Student: The target is a RelE family toxin from a Flavobacteriales toxin-antitoxin system, with this sequence: MWKLEWTPEAEMQYYDILSYWTNHNKSNSYSMKIMNEVEKSEDLLIYNPFIGQEHYLSTPYFKIRSLLVLKNFSIIYRITEKIEILSFWDNRNDPTKLERLTL

The starting antibody Fv, numbered sequentially along each chain, is: VH: EVQLVESGGGLVQPGGSLRLSCAASGFTFPYYSMHWVRQAPGKGLEWVASILVFIGLKSYADSVKGRFTISADTSKNTAYLQMNSLRAEDTAVYYCARGLGRILDRYGLAYWGQGTLVTVSS VL: DIQMTQSPSSLSASVGDRVTITCRASQSVSLYLAWYQQKPGKAPKLLIYSVDYLQSGVPSRFSGSRSGTDFTLTISSLQPEDFATYYCQQSRSLPYTFGQGTKVEIK

Structure prediction before any mutation:
């Protein structure tokens, strides 16, 4: 099984998304659903990190993968000796903001 | 430097109530999970409750569910454990702890306070 | 609930000895297994998380491993400051549970 770690930026994005939906809905229900699906996704990645699609920001020397979480979110990650979660991304955001992962 | 300082322990009668506090410093408090873990005299560790601070998501051990309430006040960087309907088996040192990662506290409890003793006895 | 069973409950060892403590989970906990050290009158200290990652400041003589639902803490060369009680803990699912502890004593 692979080790999995979140970057501080990815943790912040995940936290911000959960907080937004809890406040927006005045309920934890949807945020708990997101958390459950992220946990399932983490379990899948730990057993096989290659299940995500290669992301368009990949280069031959820096491969980035994407795994869809619910309809509107993506786990953006790379594989080294471990799985490194680079972003928890709301797919409705401006995609150019994601380009800084390669900088 | 991360610091957690518990307070509010003491001697209380069965059926009584007590409120524990955990004052936190050295980190951005709302971004982390906070936990209470207890240890009865001469016994092992037992997880009691957790809170994801900013979203207010709370979890409890079955042994305390309905009697204990975990909460947090982000303006004071403090977590609380309200303990009601106390029983002799609740006698323990109560530690507060912070998870290693924020809402990803499935990695363990990285920082611990010194503990506060709660004694439930007639 | 996931039960965590440690063995042995206690052991006696000398400085320089290789010490092995085992923890068995009643069902799969994936990699969500941590080890703690506790000295009398003190709070627990996180040693190892995710089976084999050393927490910052933990000496390299400590190591962890997994075989299925069996987890092992190893101290390669016991030092005087290592005499303590050790706990495993699973964080795969609620309720989070600890092993009953293993006391390591001076022989």
């Amino acid at each position: 099984m692979w080790k999995l770690e979140w970057t501080p930026e990815a943790e912040m994005q995940y936290y911000d998304i959960l907080s937004y939906w809890t406040n927006h809905n005045k309920s934890n229900s949807y945020s708990m659903k997101i958390m459950n699906e992220v946990e399932k996704s983490e379990d899948l990645l730990i057993y096989n990190p290659f299940i995500g699609q290669e992301h368009y920001l990949s280069t031959p020397y820096f491969k980035i993968r994407s795994l869809l979480v619910l309809k509107n979110f993506s786990i953006i990650y790379r594989i080294t000796e471990k799985i490194e979660i680079l972003s928890f991304w709301d797919n409705r955001n401006d995609p150019t903001k994601l380009e800084r992962l390669t900088l | 430097e991360v610091q957690l300082v518990e307070s509010g322990g003491g001697l209380v009668q069965p059926g009584g109530s007590l409120r524990l506090s955990c004052a936190a410093s050295g980190f951005t408090f709302p971004y982390y999970s906070m936990h209470w873990v207890r240890q009865a005299p001469g016994k092992g560790l037992e997880w009691v409750a957790s809170i994801l601070v900013f979203i207010g998501l709370k979890s409890y051990a079955d042994s305390v569910k309905g009697r204990f309430t975990i909460s947090a006040d982000t303006s004071k960087n403090t977590a609380y454990l309200q303990m009601n309907s106390l029983r002799a088996e609740d006698t323990a040192v109560y530690y507060c702890a912070r998870g290693l990662g924020r809402i990803l506290d499935r990695y363990g409890l990285a920082y611990w306070g010194q503990g506060t003793l709660v004694t439930v006895s007639s | 609930d996931i039960q965590m069973t440690q063995s042995p409950s206690s052991l006696s060892a000398s400085v320089g000895d290789r010490v092995t403590i085992t923890c068995r989970a009643s069902q799969s906990v994936s990699l969500y297994l941590a080890w703690y050290q506790q000295k009398p009158g003190k709070a627990p200290k996180l040693l190892i998380y995710s089976v084999d990652y050393l927490q910052s400041g933990v000496p390299s003589r400590f190591s962890g491993s997994r075989s299925g639902t069996d987890f092992t803490l190893t101290i390669s060369s016991l030092q005087p400051e290592d005499f303590a009680t050790y706990y495993c803990q699973q964080s795969r699912s609620l309720p989070y549970t600890f092993g009953q502890g293993t006391k390591v004593e001076i022989k």

Tutor: All structures and effects here come from a structural model, so they are plausible predictions that no measurement has verified.

Student: What does heavy P30K/I103L do?

Tutor: Predicted binding hardly changes. Position 30, in CDR-H1, only grazes target Y15 as either proline or lysine. In CDR-H3, leucine keeps the isoleucine's packing on target Y14 and Y15 but loses L18. The starting design remains the running best.

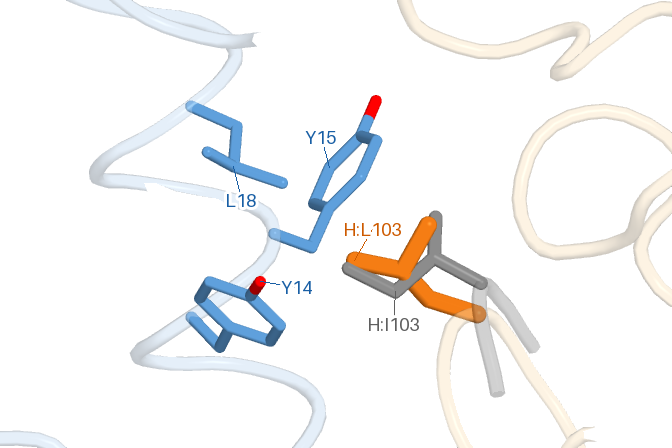
Heavy I103L beside target Y14, Y15 and L18, with the old side chain gray, the new one orange and target residues blue. These views use one predicted model apiece and draw its polar contacts as dashes; a bond that most other predictions lack is treated as absent in the text.

Student: And light L94R, in CDR-L3?

Tutor: It is predicted to strengthen binding and becomes the running best. Neither side chain touches the target steadily, so direct contacts don't explain it. Elsewhere, light S30 and Y32 gain hydrogen bonds to target D43 and E42, while heavy R102 stops packing on target E11. Extra positive charge may suit this acidic surface.

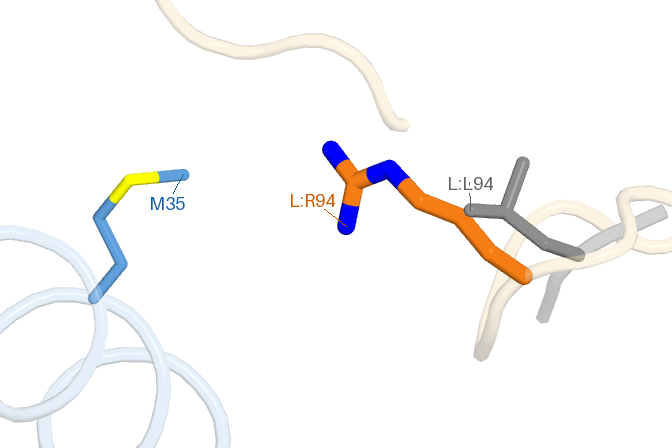
Light L94R, shown with target M35.

Student: What about heavy R106N/Y107F, in CDR-H3?

Tutor: The pair is predicted to weaken binding greatly, and is dropped. R106 packs against target E39 and forms a salt bridge with E42, while Y107 only brushes target L4, W6 and E42. The variant cannot be placed on the target with confidence. I suspect the lost charge, but the tyrosine's hydroxyl goes at the same time.

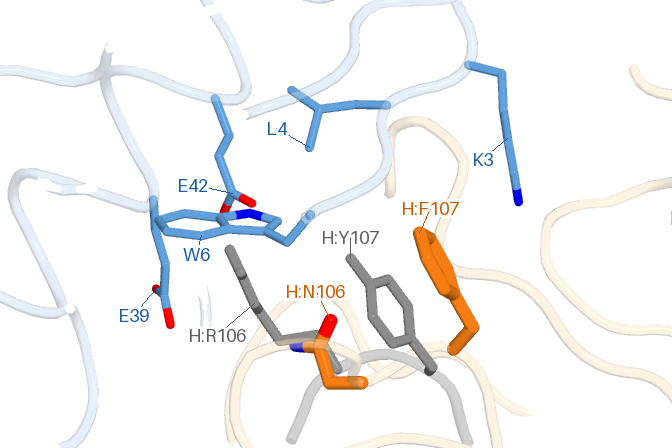
Heavy R106N/Y107F with target K3, L4, W6, E39 and E42.

Student: How does light S30I fare, in CDR-L1?

Tutor: It is predicted to strengthen binding greatly, giving a new running best. Serine offers a hydrogen bond to target D43; isoleucine instead lies against target M1, D43, I46 and Y47. Covering that mostly nonpolar patch probably outweighs the lost bond. Other contacts shift too: heavy G56 gains a backbone hydrogen bond to target N28, and light R92 loses a salt bridge to target E39.

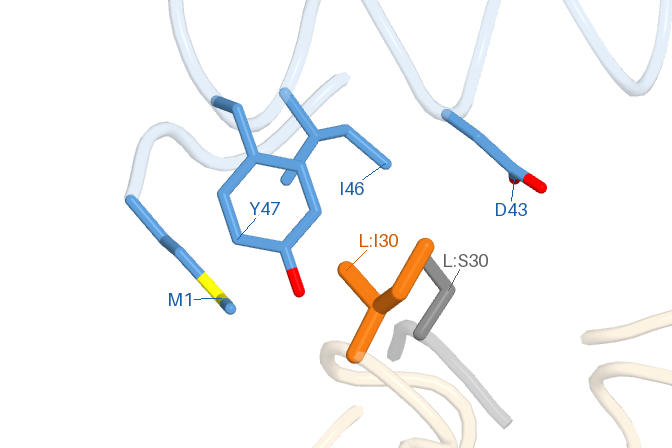
Light S30I with target M1, D43, I46 and Y47.

Student: What happens with heavy Y31F, in CDR-H1?

Tutor: Predicted binding stays about level, so tyrosine remains. Both rings rest on target M12 and Y15, suggesting that the hydroxyl adds little.

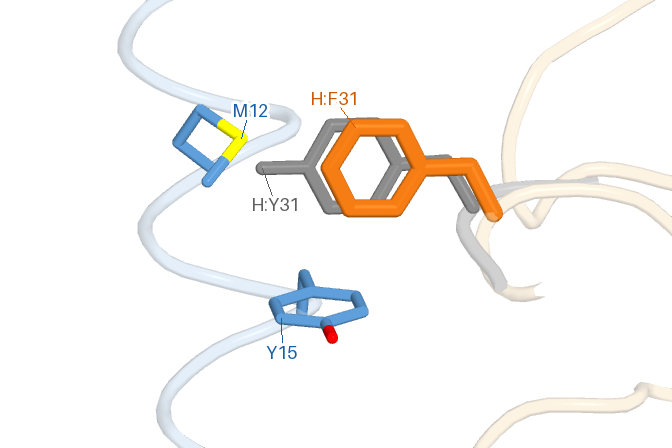
Heavy Y31F with target M12 and Y15.

Student: And heavy R106P?

Tutor: This is predicted to weaken binding sharply. In the running best, the arginine packs on target E39, hydrogen-bonds to its backbone, and forms salt bridges with E42 and D43. With proline, no reliable bound arrangement emerges. Proline has neither the charge nor the reach, and may also distort the loop. Arginine stays.

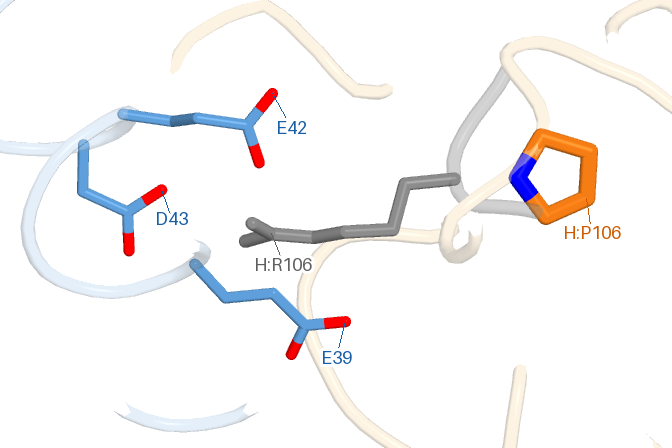
Heavy R106P, overlaid on the earlier design's pose, with target E39, E42 and D43.

Student: What does light V51D do, in CDR-L2?

Tutor: It too is predicted to weaken binding greatly, and is discarded. Valine only skims target K3, yet with aspartate the model finds no convincing complex. So marginal a contact doesn't explain this. Perhaps valine supports the loop's shape, and a charge there disturbs it.

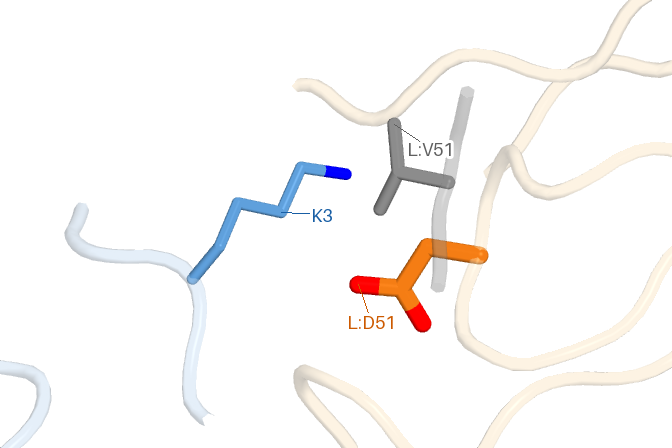
Light V51D near target K3.

Student: What about heavy G56Y with light Y53Q?

Tutor: Together they leave predicted binding much the same, and neither is kept. Heavy position 56, in CDR-H2, retains its hydrogen bond to target N28, which uses the backbone. In CDR-L2, glutamine only grazes target K3 where tyrosine packs against it, and light L31 also loses its packing there. The replacements could be individually neutral or could offset each other.

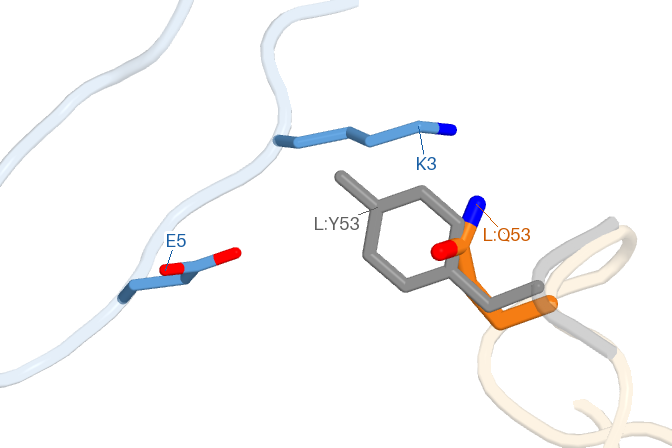
Light Y53Q with target K3 and E5.

Student: And heavy L52N, in CDR-H2?

Tutor: That is predicted to weaken binding, so leucine stays. It touches target M35 lightly, whereas asparagine makes no lasting contact, and heavy I55 stops packing on target T22. A polar amide probably fits poorly in this hydrophobic part of the loop.

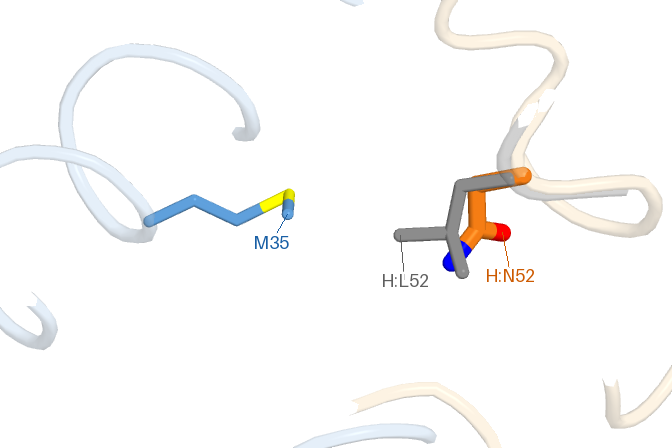
Heavy L52N near target M35.

Student: How does light S50N/Y53W fare?

Tutor: The pair is predicted to strengthen binding and joins the running best. Asparagine keeps the serine's backbone hydrogen bond with target K3 and adds further hydrogen bonding to it. Tryptophan's broader ring extends the packing from K3 to E5, along the same target strand. Either or both could account for the gain.

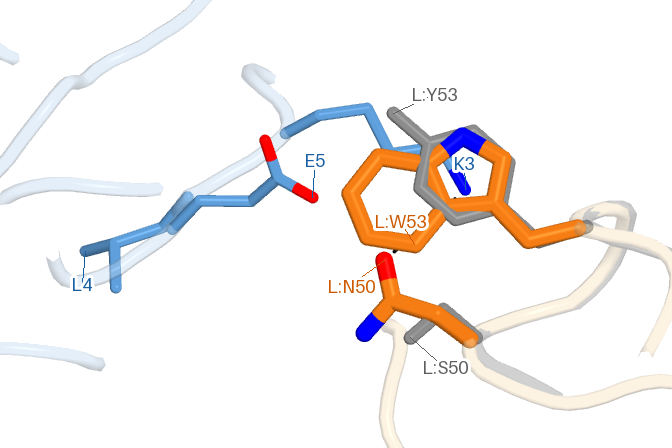
Light S50N/Y53W with target K3, L4 and E5.

Student: What happens with heavy R106Q?

Tutor: Glutamine is predicted to weaken binding and is not adopted. It only brushes target E39 and E42, losing the arginine's salt bridges to E42 and D43 and its hydrogen bond to the E39 backbone. Every variant lacking this arginine fares worse, which suggests that the acidic cluster needs a long, positive partner.

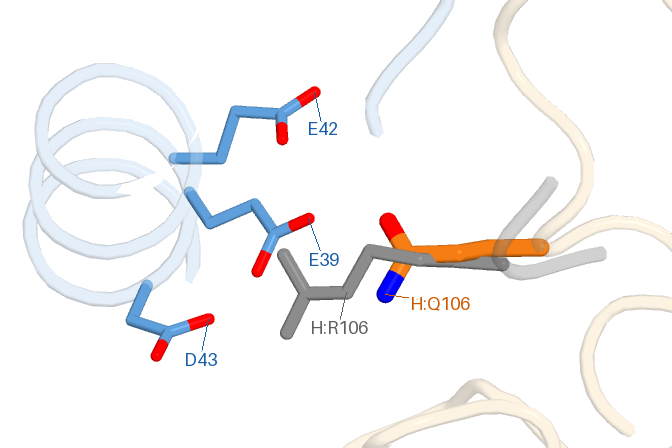
Heavy R106Q with target E39, E42 and D43.

Student: What about light I30T/W53Y?

Tutor: The combination is predicted to weaken binding, and the running best stands. Threonine still meets target M1, D43 and Y47 but misses I46. Tyrosine keeps the packing on target K3 and trades packing on E5 for a hydrogen bond. Both reduce nonpolar coverage, though this variant cannot apportion the loss.

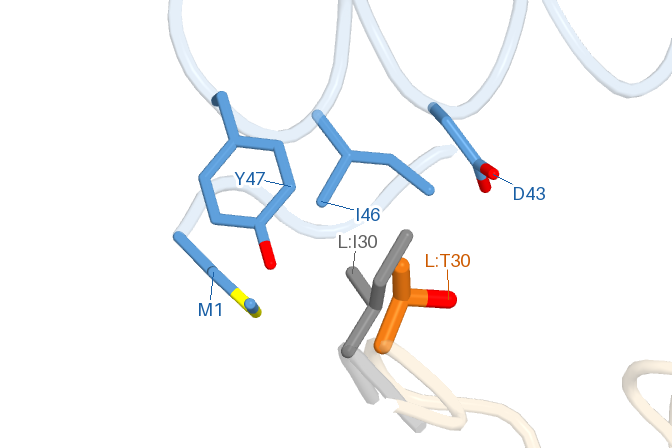
Light I30T with target M1, D43, I46 and Y47.

Student: And light D52Y, in CDR-L2?

Tutor: It is predicted to weaken binding severely, so aspartate stays. The salt bridge to target K3 disappears, tyrosine finds no stable contact, and light N50 loses its hydrogen bonds to K3 as well. New hydrogen bonds from heavy Y107 and light Y32 to target E42 and D43 don't compensate. The aspartate probably anchors the loop against the lysine.

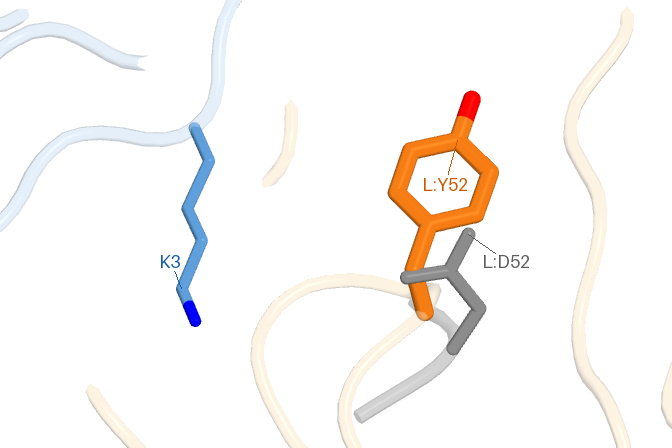
Light D52Y with target K3.

Student: What does heavy I55V/R102S do?

Tutor: These replacements are predicted to weaken binding and are set aside. In CDR-H2, the shorter valine retains target L18 but loses the packing on T22 and the backbone hydrogen bond to N28. In CDR-H3, serine makes a hydrogen bond to target E11 in place of the arginine's salt bridge. Either loss could be responsible.

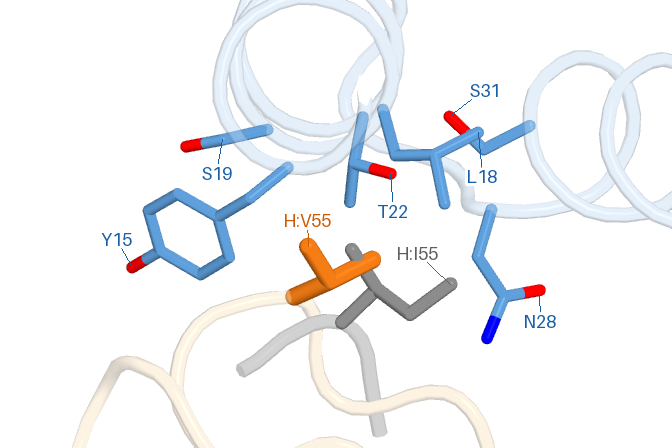
Heavy I55V with target Y15, L18, S19, T22, N28 and S31.

Student: What about light I30T alone?

Tutor: By itself it is predicted to weaken binding, so isoleucine stays. Threonine packs on target M1 and D43 but not I46 or Y47, and light R94 loses a salt bridge to target E39 that it makes in the running best. Like serine, threonine seems too small and polar for this patch.

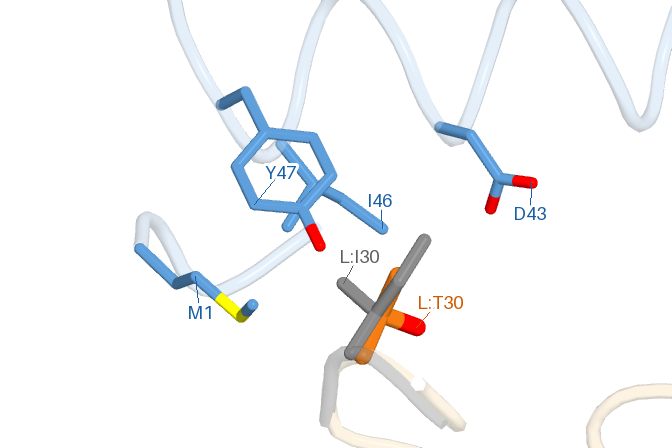
Light I30T as a single replacement, with target M1, D43, I46 and Y47.

Student: Which design is best overall?

Tutor: The one carrying light S30I/S50N/Y53W/L94R, with the heavy chain unchanged. It is predicted to bind far more strongly than the start, with a confidently modelled interface. Its sequence is: VH: EVQLVESGGGLVQPGGSLRLSCAASGFTFPYYSMHWVRQAPGKGLEWVASILVFIGLKSYADSVKGRFTISADTSKNTAYLQMNSLRAEDTAVYYCARGLGRILDRYGLAYWGQGTLVTVSS VL: DIQMTQSPSSLSASVGDRVTITCRASQSVILYLAWYQQKPGKAPKLLIYNVDWLQSGVPSRFSGSRSGTDFTLTISSLQPEDFATYYCQQSRSRPYTFGQGTKVEIK

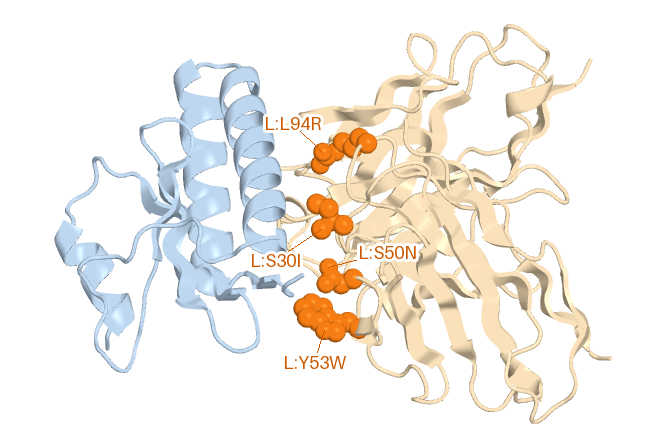
The final complex, with the target pale blue, the binder pale orange and the side chains at light S30I/S50N/Y53W/L94R as orange spheres.

Student: So what does this target want from a binder?

Tutor: The predictions favor positive charge facing target E39, E42 and D43, above all arginine at heavy 106, supported by light R92 and R94. They favor a sizeable hydrophobic residue at light 30, covering target M1, I46 and Y47. Around target K3, they favor aspartate at light 52, with asparagine at 50 and tryptophan at 53 as a pair.

On the target's helical face, heavy L52, F54, I55, L57, I103 and L104 supply nonpolar packing around target Y14, Y15, L18, M32 and M35, while heavy R102 pairs with target E11. Heavy 31 accepts either tyrosine or phenylalanine.

The predictions argue against removing the charges at heavy 106 or light 52, putting small polar residues at light 30 or heavy 52, and placing aspartate at light 51, even though the valine there makes little contact.